Substitutions in a minibinder against a bacterial transcriptional regulator

Target, a bacterial transcriptional regulator: MQASAIRRVRGRVAVLKALAHPVRVQLIEQLSRGERCVCEIHAIVGSDLTTVSKHLSVLKSAGLVSDERRGQQVFYTLLVPCLNSFVECVDAVVSRRLSEALEARGMTLEATKR

Starting binder: SSAWRRRAVRAFRELYPDLEVVLAEFRAELDEKRRRRDRRGDDDDDDDDEDIRDLEESIATVLPFLAAASAFLRAAES

Structure prediction before any mutation:
């Protein structure tokens, strides 16, 4: 296996590990809507500030977000905007499985106007 | 759109082996953290307990995704 191919696989695994947490998925979704400061993220996500900062650090170490200090605040930006499209694809698969499981039990999700 | 569905199928096929590696690595790390905690007896190490919870949440994130990807790929092949 070529050294470049090995690095590419290891890079993909590192990114997947960084995404494999519900708080970090939520952070990606929030940042896909634009840059946010830590305080805004905390208010939206609802986790405590220490927990949010820990998860942002994991995303930053994986190269998925950057931070920038502006005065007294630190702002985070999603570096790979297409990550939200990936998350939406996962959500679509999960929603389909839930609908199929409910139909098997004689229940129906309102497939709807959202 | 059907274009989005085809991209999803291709992405899941290409990433599925990588996700299995991620799951295996999380499980191995979880087992090691649990063994280390058990060897210390009842003393609670906050770092190990937090790490165990994070790993459990990470596994809980990956498992439904793998299950969904597997079912989706089987449907696409039939």
């Amino acid at each position: 296996m070529q050294a470049s191919a090995i690095r590419r696989v290891r890079g993909r695994v590192a990114v997947l590990k960084a995404l494999a947490h519900p708080v970090r998925v939520q952070l990606i979704e929030q940042l896909s809507r634009g840059e946010r400061c830590v305080c805004e993220i905390h208010a939206i996500v609802g986790s405590d500030l220490t927990t949010v900062s820990k998860h942002l650090s994991v995303l930053k170490s994986a190269g998925l977000v950057s931070d920038e200090r502006r005065g007294q605040q630190v702002f985070y930006t999603l570096l790979v905007p297409c990550l939200n499209s990936f998350v939406e694809c996962v959500d679509a698969v999960v929603s389909r499985r839930l609908s199929e499981a409910l139909e098997a039990r004689g229940m129906t999700l309102e497939a709807t106007k959202r | 759109s059907s274009a989005w569905r085809r991209r999803a199928v291709r992405a899941f096929r290409e990433l599925y082996p990588d996700l299995e590696v991620v799951l295996a690595e999380f499980r191995a790390e979880l087992d090691e953290k649990r063994r280390r905690r058990d060897r210390r007896g009842d003393d609670d190490d906050d770092d190990d307990d937090e790490d165990i919870r994070d790993l459990e949440e990470s596994i809980a994130t990956v498992l439904p995704f793998l299950a969904a990807a597997s079912a989706f790929l089987r449907a696409a092949e039939s």

Every structure and binding outcome here came from computation, not experiment.

1. With Glu25→Lys and Phe65→Ala in place, the binder was predicted to bind worse than the starting design, which remained the incumbent. Glu25, in the first helix, had formed a salt bridge with the target's Lys17; Phe65, in the second, had rested against its Val90. The mutant could not be placed reliably. Charge repulsion, lost nonpolar surface or both may have been responsible.

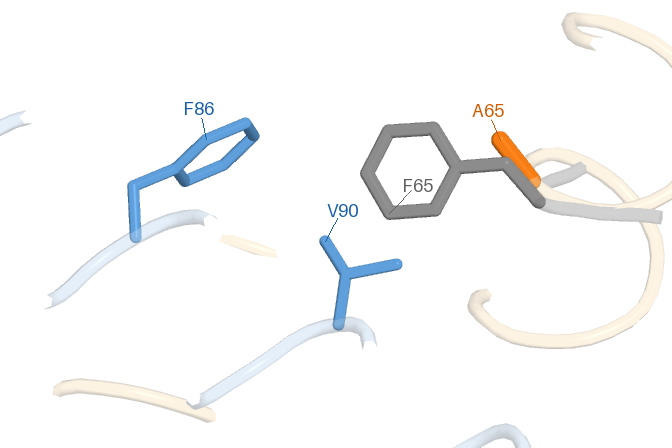
Phe65→Ala laid onto the earlier pose near target Phe86 and Val90, with the old side chain gray, the new one orange and target residues blue. Only one of the repeated predictions is pictured each time, with dashes for its possible hydrogen bonds; only those that persist from model to model count as bonds in the text.

2. The binder was altered by Glu14→Thr and Glu50→Gln, and its modelled grip tightened. Position 14, previously without a steady partner, now brushed the target's Arg12, while position 50 traded a salt bridge with target Lys54 for a faint touch. These contacts did not explain the gain. Both substitutions were carried forward.

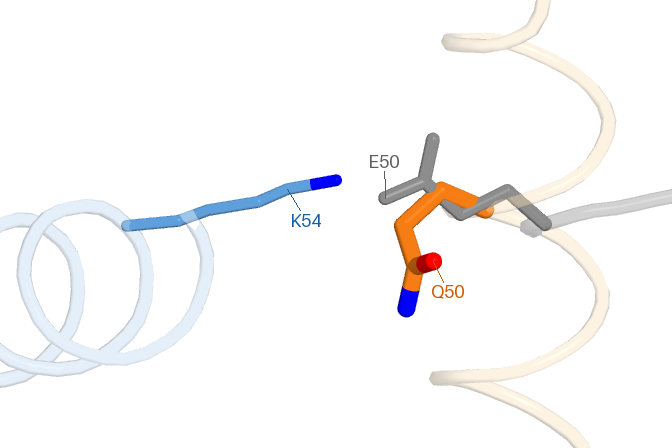
Glu50→Gln beside target Lys54.

3. As a result of Phe26→Asp, predicted affinity fell sharply. The first-helix ring had lain against the target's Lys17 and Ala20, and the mutant had no dependable pose. Although aspartate can pair with lysine, this site probably needed nonpolar cover for the alanine and the lysine's hydrocarbon stem.

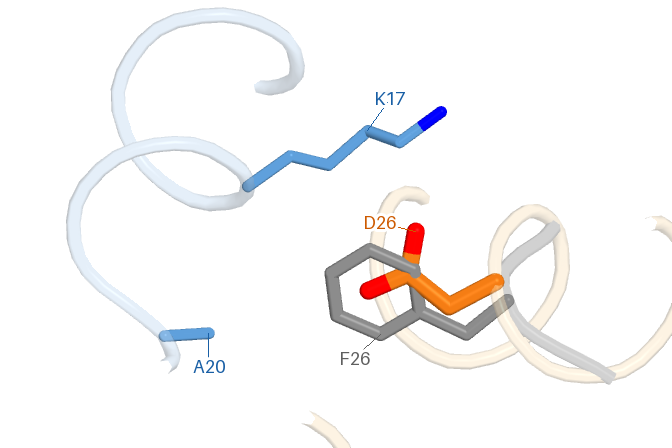
Phe26→Asp laid onto the earlier pose, with target Lys17 and Ala20.

4. Leu15→His with Ala71→Val amounted to a large downgrade in computed binding. Leu15 had leaned on the target's Phe86, and Ala71, in the second helix, had grazed its Arg97. No trustworthy pose emerged. Histidine may have been too polar or valine too bulky, but the pair could not be separated.

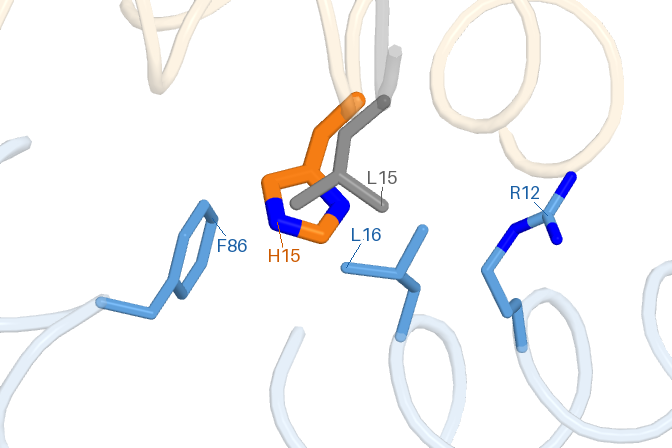
Leu15→His among target Arg12, Leu16 and Phe86.

5. With Phe12→Met in place, the binder was expected to bind about as well as the incumbent. The first-helix phenylalanine had pressed against the target's Val93; methionine only skimmed Cys89 and Val93. A flexible nonpolar chain apparently sufficed, but the incumbent kept Phe12.

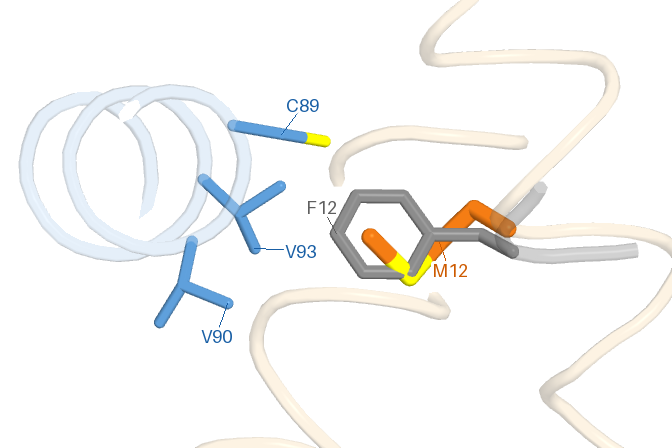
Phe12→Met near target Cys89, Val90 and Val93.

6. Val22→Ile greatly loosened the modelled grip. Valine, in the first helix, had nestled among the target's Val13, Leu16 and Lys17, and the mutant could not be positioned with confidence. Isoleucine is just one carbon larger, so the site likely had little spare room.

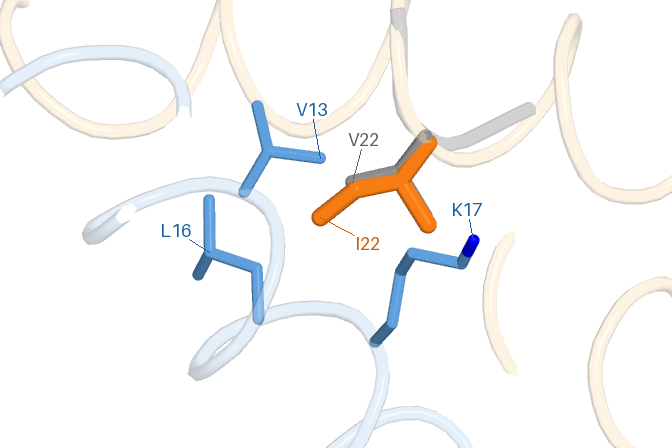
Val22→Ile laid onto the earlier pose, with target Val13, Leu16 and Lys17.

7. As a result of Ala68→Trp, predicted affinity decreased. The second-helix alanine had only grazed the target's Val93 and Arg97, whereas tryptophan lay firmly against both. However, the binder's Trp4 left target Ala92, and its Arg5 moved away from the like-charged target Arg96. The large ring may have gained local contact at the expense of the surrounding fit.

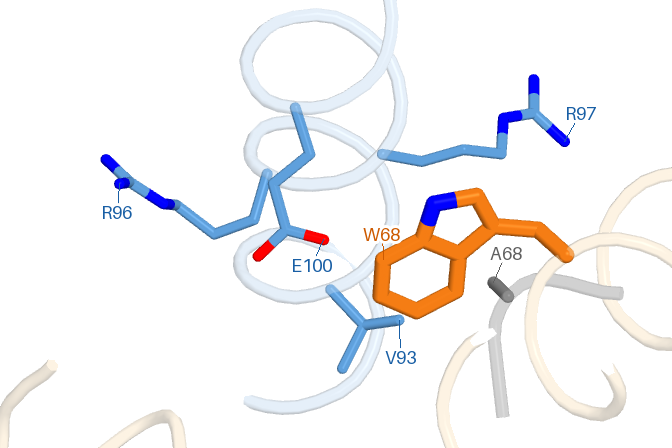
Ala68→Trp near target Val93, Arg96, Arg97 and Glu100.

8. Val21→Ile with Asp51→Lys was a large upgrade to computed binding, and this mutant became the incumbent. Isoleucine kept valine's contact with the target's Val13, while position 51 lost its salt bridge with target Lys54 and found no steady replacement. Elsewhere, the binder's Phe12 moved from target Val93 to Phe86, its Ser58 settled against Ala20, and its Phe65 reached target Leu19. Binder Trp4 and Arg5 left target Ala92 and Arg96. Better overall seating may explain the gain, though neither substitution could be credited alone.

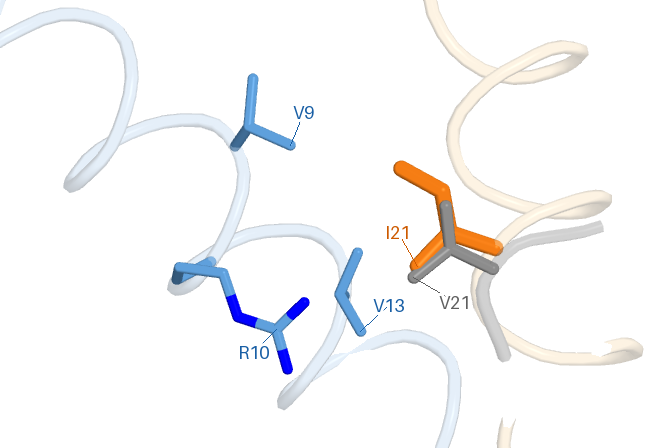
Val21→Ile near target Val9, Arg10 and Val13.

9. With Asp18→Glu and Phe26→Tyr in place, the binder was predicted to bind far worse. Asp18, in the first helix, had lain against the target's Arg12 and formed a salt bridge with it; Phe26 had covered its Lys17 and Ala20. The mutant's placement was unreliable. Both substitutions were conservative, yet a longer acid or an added hydroxyl could have upset a close fit.

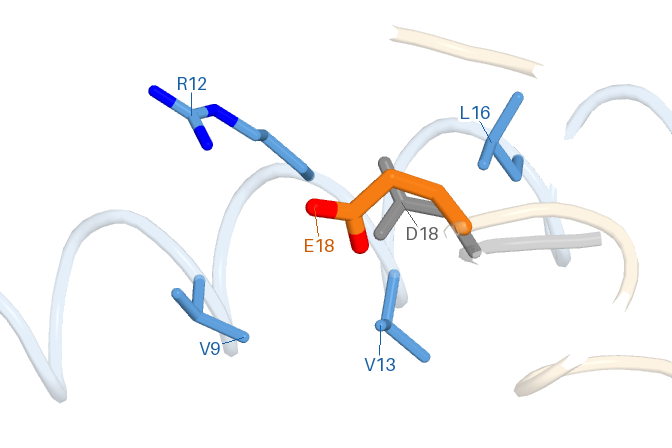
Asp18→Glu among target Val9, Arg12, Val13 and Leu16.

10. The binder was altered by Val62→Phe, and its modelled grip became much looser. The second-helix valine had just reached the target's Ala20. Phenylalanine made fuller contact, but the pose shifted, and the binder's Asp54, Glu57 and Thr61 lost, respectively, a salt bridge with target Lys54, packing against His21 and packing against Ala20. The ring seemingly acted as a wedge.

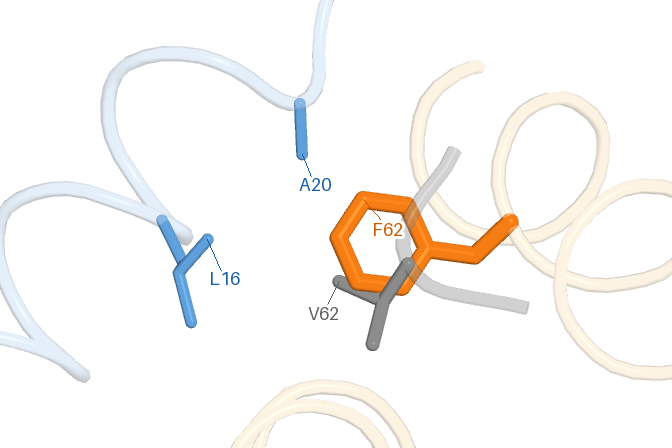
Val62→Phe beside target Leu16 and Ala20.

11. As a result of Ser58→Leu and Ala67→Asp, both in the second helix, predicted affinity dropped steeply. Ser58 had sat against the target's Ala20 and hydrogen-bonded to its backbone, which leucine's side chain cannot do. Ala67 had lightly touched target Val93 and Arg97. With no credible pose, both the lost bond and the new charge remained possible causes.

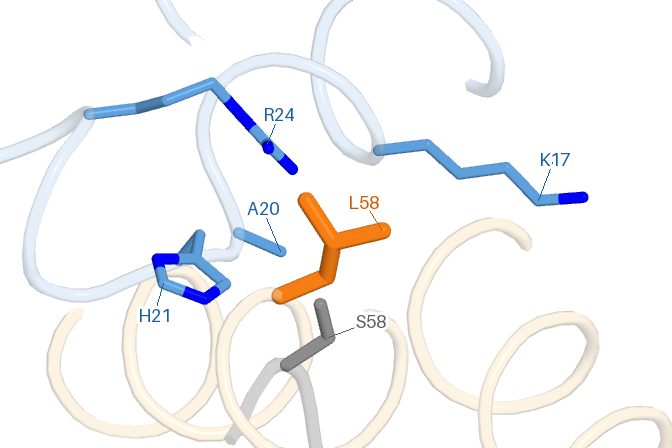
Ser58→Leu laid onto the earlier pose, with target Lys17, Ala20, His21 and Arg24.

12. Phe12→Trp with Phe26→Thr was a severe downgrade to computed binding. Tryptophan kept the contact with the target's Phe86 but not Cys89, and threonine made no lasting contact where Phe26 had met Lys17 and Ala20. The binder's Phe72 also left target Val93. Losing Phe26 was a plausible cause, given mutant 3, although tryptophan may have contributed.

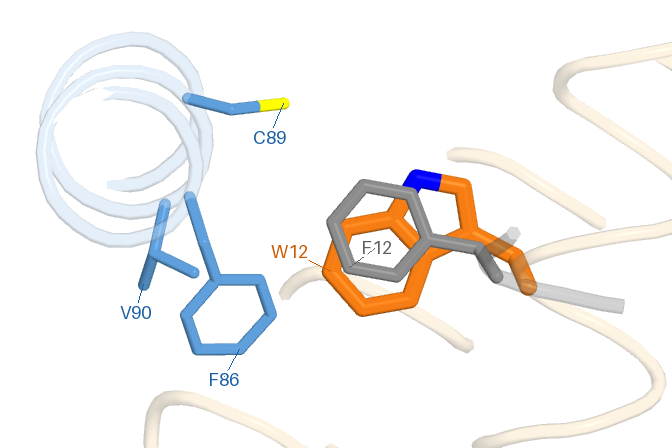
Phe12→Trp near target Phe86, Cys89 and Val90.

13. With Pro64→Asn in place, the binder was expected to bind better, and the substitution was kept. Proline had brushed the target's Val90; asparagine rested against Val94. The neighboring binder Phe65 gained target Ala20 and Val25, though Ser58 lay less snugly against Ala20. Proline lacks the backbone NH used in helical hydrogen bonds, so replacing it may have relaxed the second helix and seated Phe65 better.

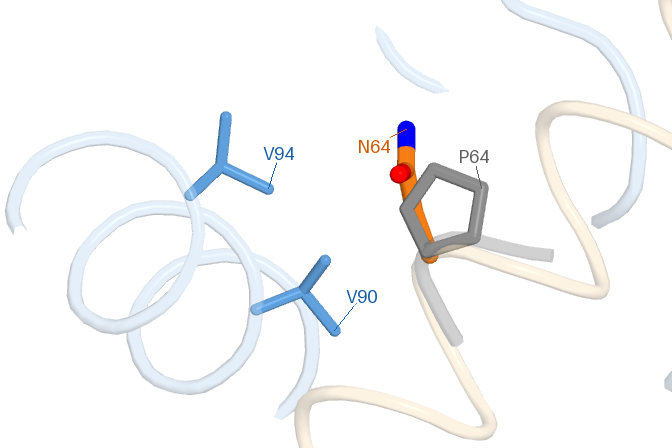
Pro64→Asn beside target Val90 and Val94.

14. Val22→Ala with Lys51→Asp left the modelled grip about as it was, and the incumbent stayed. Alanine kept the target's Lys17 but gave up Val13 and Leu16; neither residue at 51 had a steady partner. The binder's Asp18 gained target Val13, and its Asp54 took over from Glu57 in hydrogen-bonding to target His21, while its Glu25 no longer lay against Lys17. These changes may have balanced out.

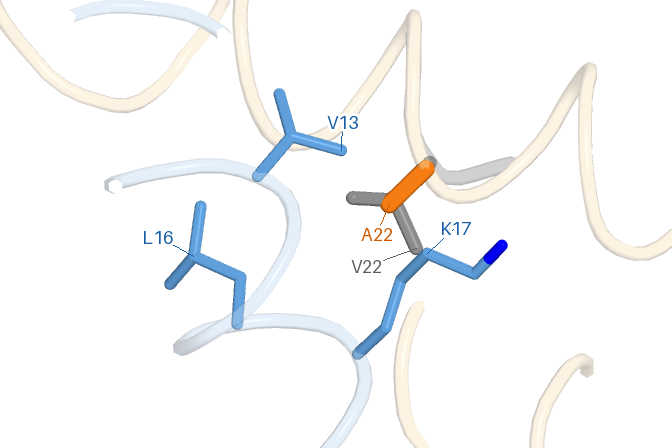
Val22→Ala, made alongside Lys51→Asp, with target Val13, Leu16 and Lys17.

15. With Val22→Ala alone, predicted affinity roughly held, and the incumbent was retained. Alanine again kept only the target's Lys17, and the binder's Asp18 reached Val13, while its Glu25 and Phe65 lost packing against target Lys17 and Val25. Position 22 thus seemed to tolerate shrinking better than growing. The similarity to mutant 14 also suggested that the charge at 51 mattered little here.

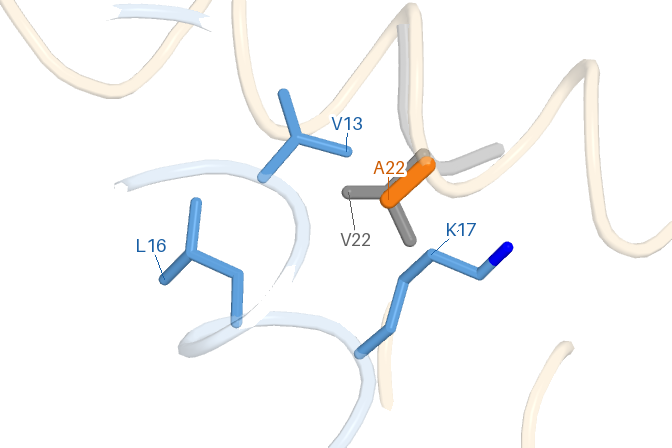
Val22→Ala alone, with target Val13, Leu16 and Lys17.

16. Leu19→Val with Phe65→Arg was a major downgrade to computed binding. The shorter first-helix valine scarcely reached the target's Leu16, which leucine had covered. Arginine formed a salt bridge with target Asp91 but abandoned Phe65's nonpolar bed of target Leu19, Ala20, Val25, Phe86 and Val90. The binder's Glu57 lost its hydrogen bond to His21 and its Ala68 left Val90 and Val93. Binder Trp4 gained target Val93 and Arg96, bringing binder Arg5 near that like charge. The new contacts probably could not repay the lost nonpolar packing.

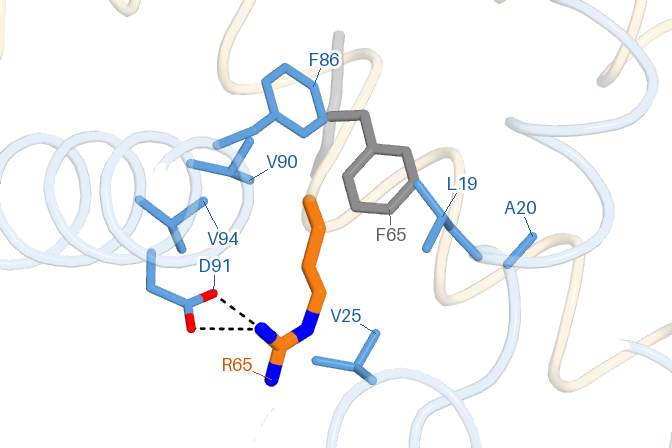
Phe65→Arg among target Leu19, Ala20, Val25, Phe86, Val90, Asp91 and Val94.

The best design was mutant 13, carrying Glu14→Thr, Val21→Ile, Glu50→Gln, Asp51→Lys and Pro64→Asn. It had a confidently modelled interface and was predicted to bind far better than the start.

Final binder: SSAWRRRAVRAFRTLYPDLEIVLAEFRAELDEKRRRRDRRGDDDDDDDDQKIRDLEESIATVLNFLAAASAFLRAAES

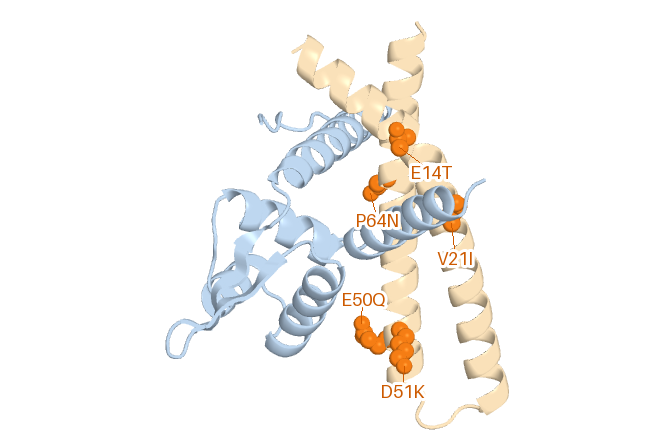
The whole final complex, with the target pale blue, the binder pale orange and side chains that differ from the start as orange spheres.

The predictions favored a closely fitted nonpolar core. Binder Phe26 covered the target's Lys17 and Ala20, and binder Phe65 spanned the patch from target Leu19 to Val90, although position 65 was never varied alone. Binder Leu15 and Leu19 met target Leu16, and Ile21 met Val13. Binder position 12 accepted phenylalanine or methionine, and position 22 valine or alanine.

Around this core, the favored design kept acids at binder positions 18, 25, 29 and 54, facing the target's Arg12, Arg10, Lys17 and Lys54. Its Glu57 hydrogen-bonded to target His21, and its small Ser58 to the backbone of Ala20. Acids at 50 and 51 appeared dispensable, and asparagine was preferred to proline at 64. The predictions argued against extra bulk at binder positions 22, 62 and 68, against replacing Phe26, and, less certainly, against trading the Phe65 ring for a small or charged side chain.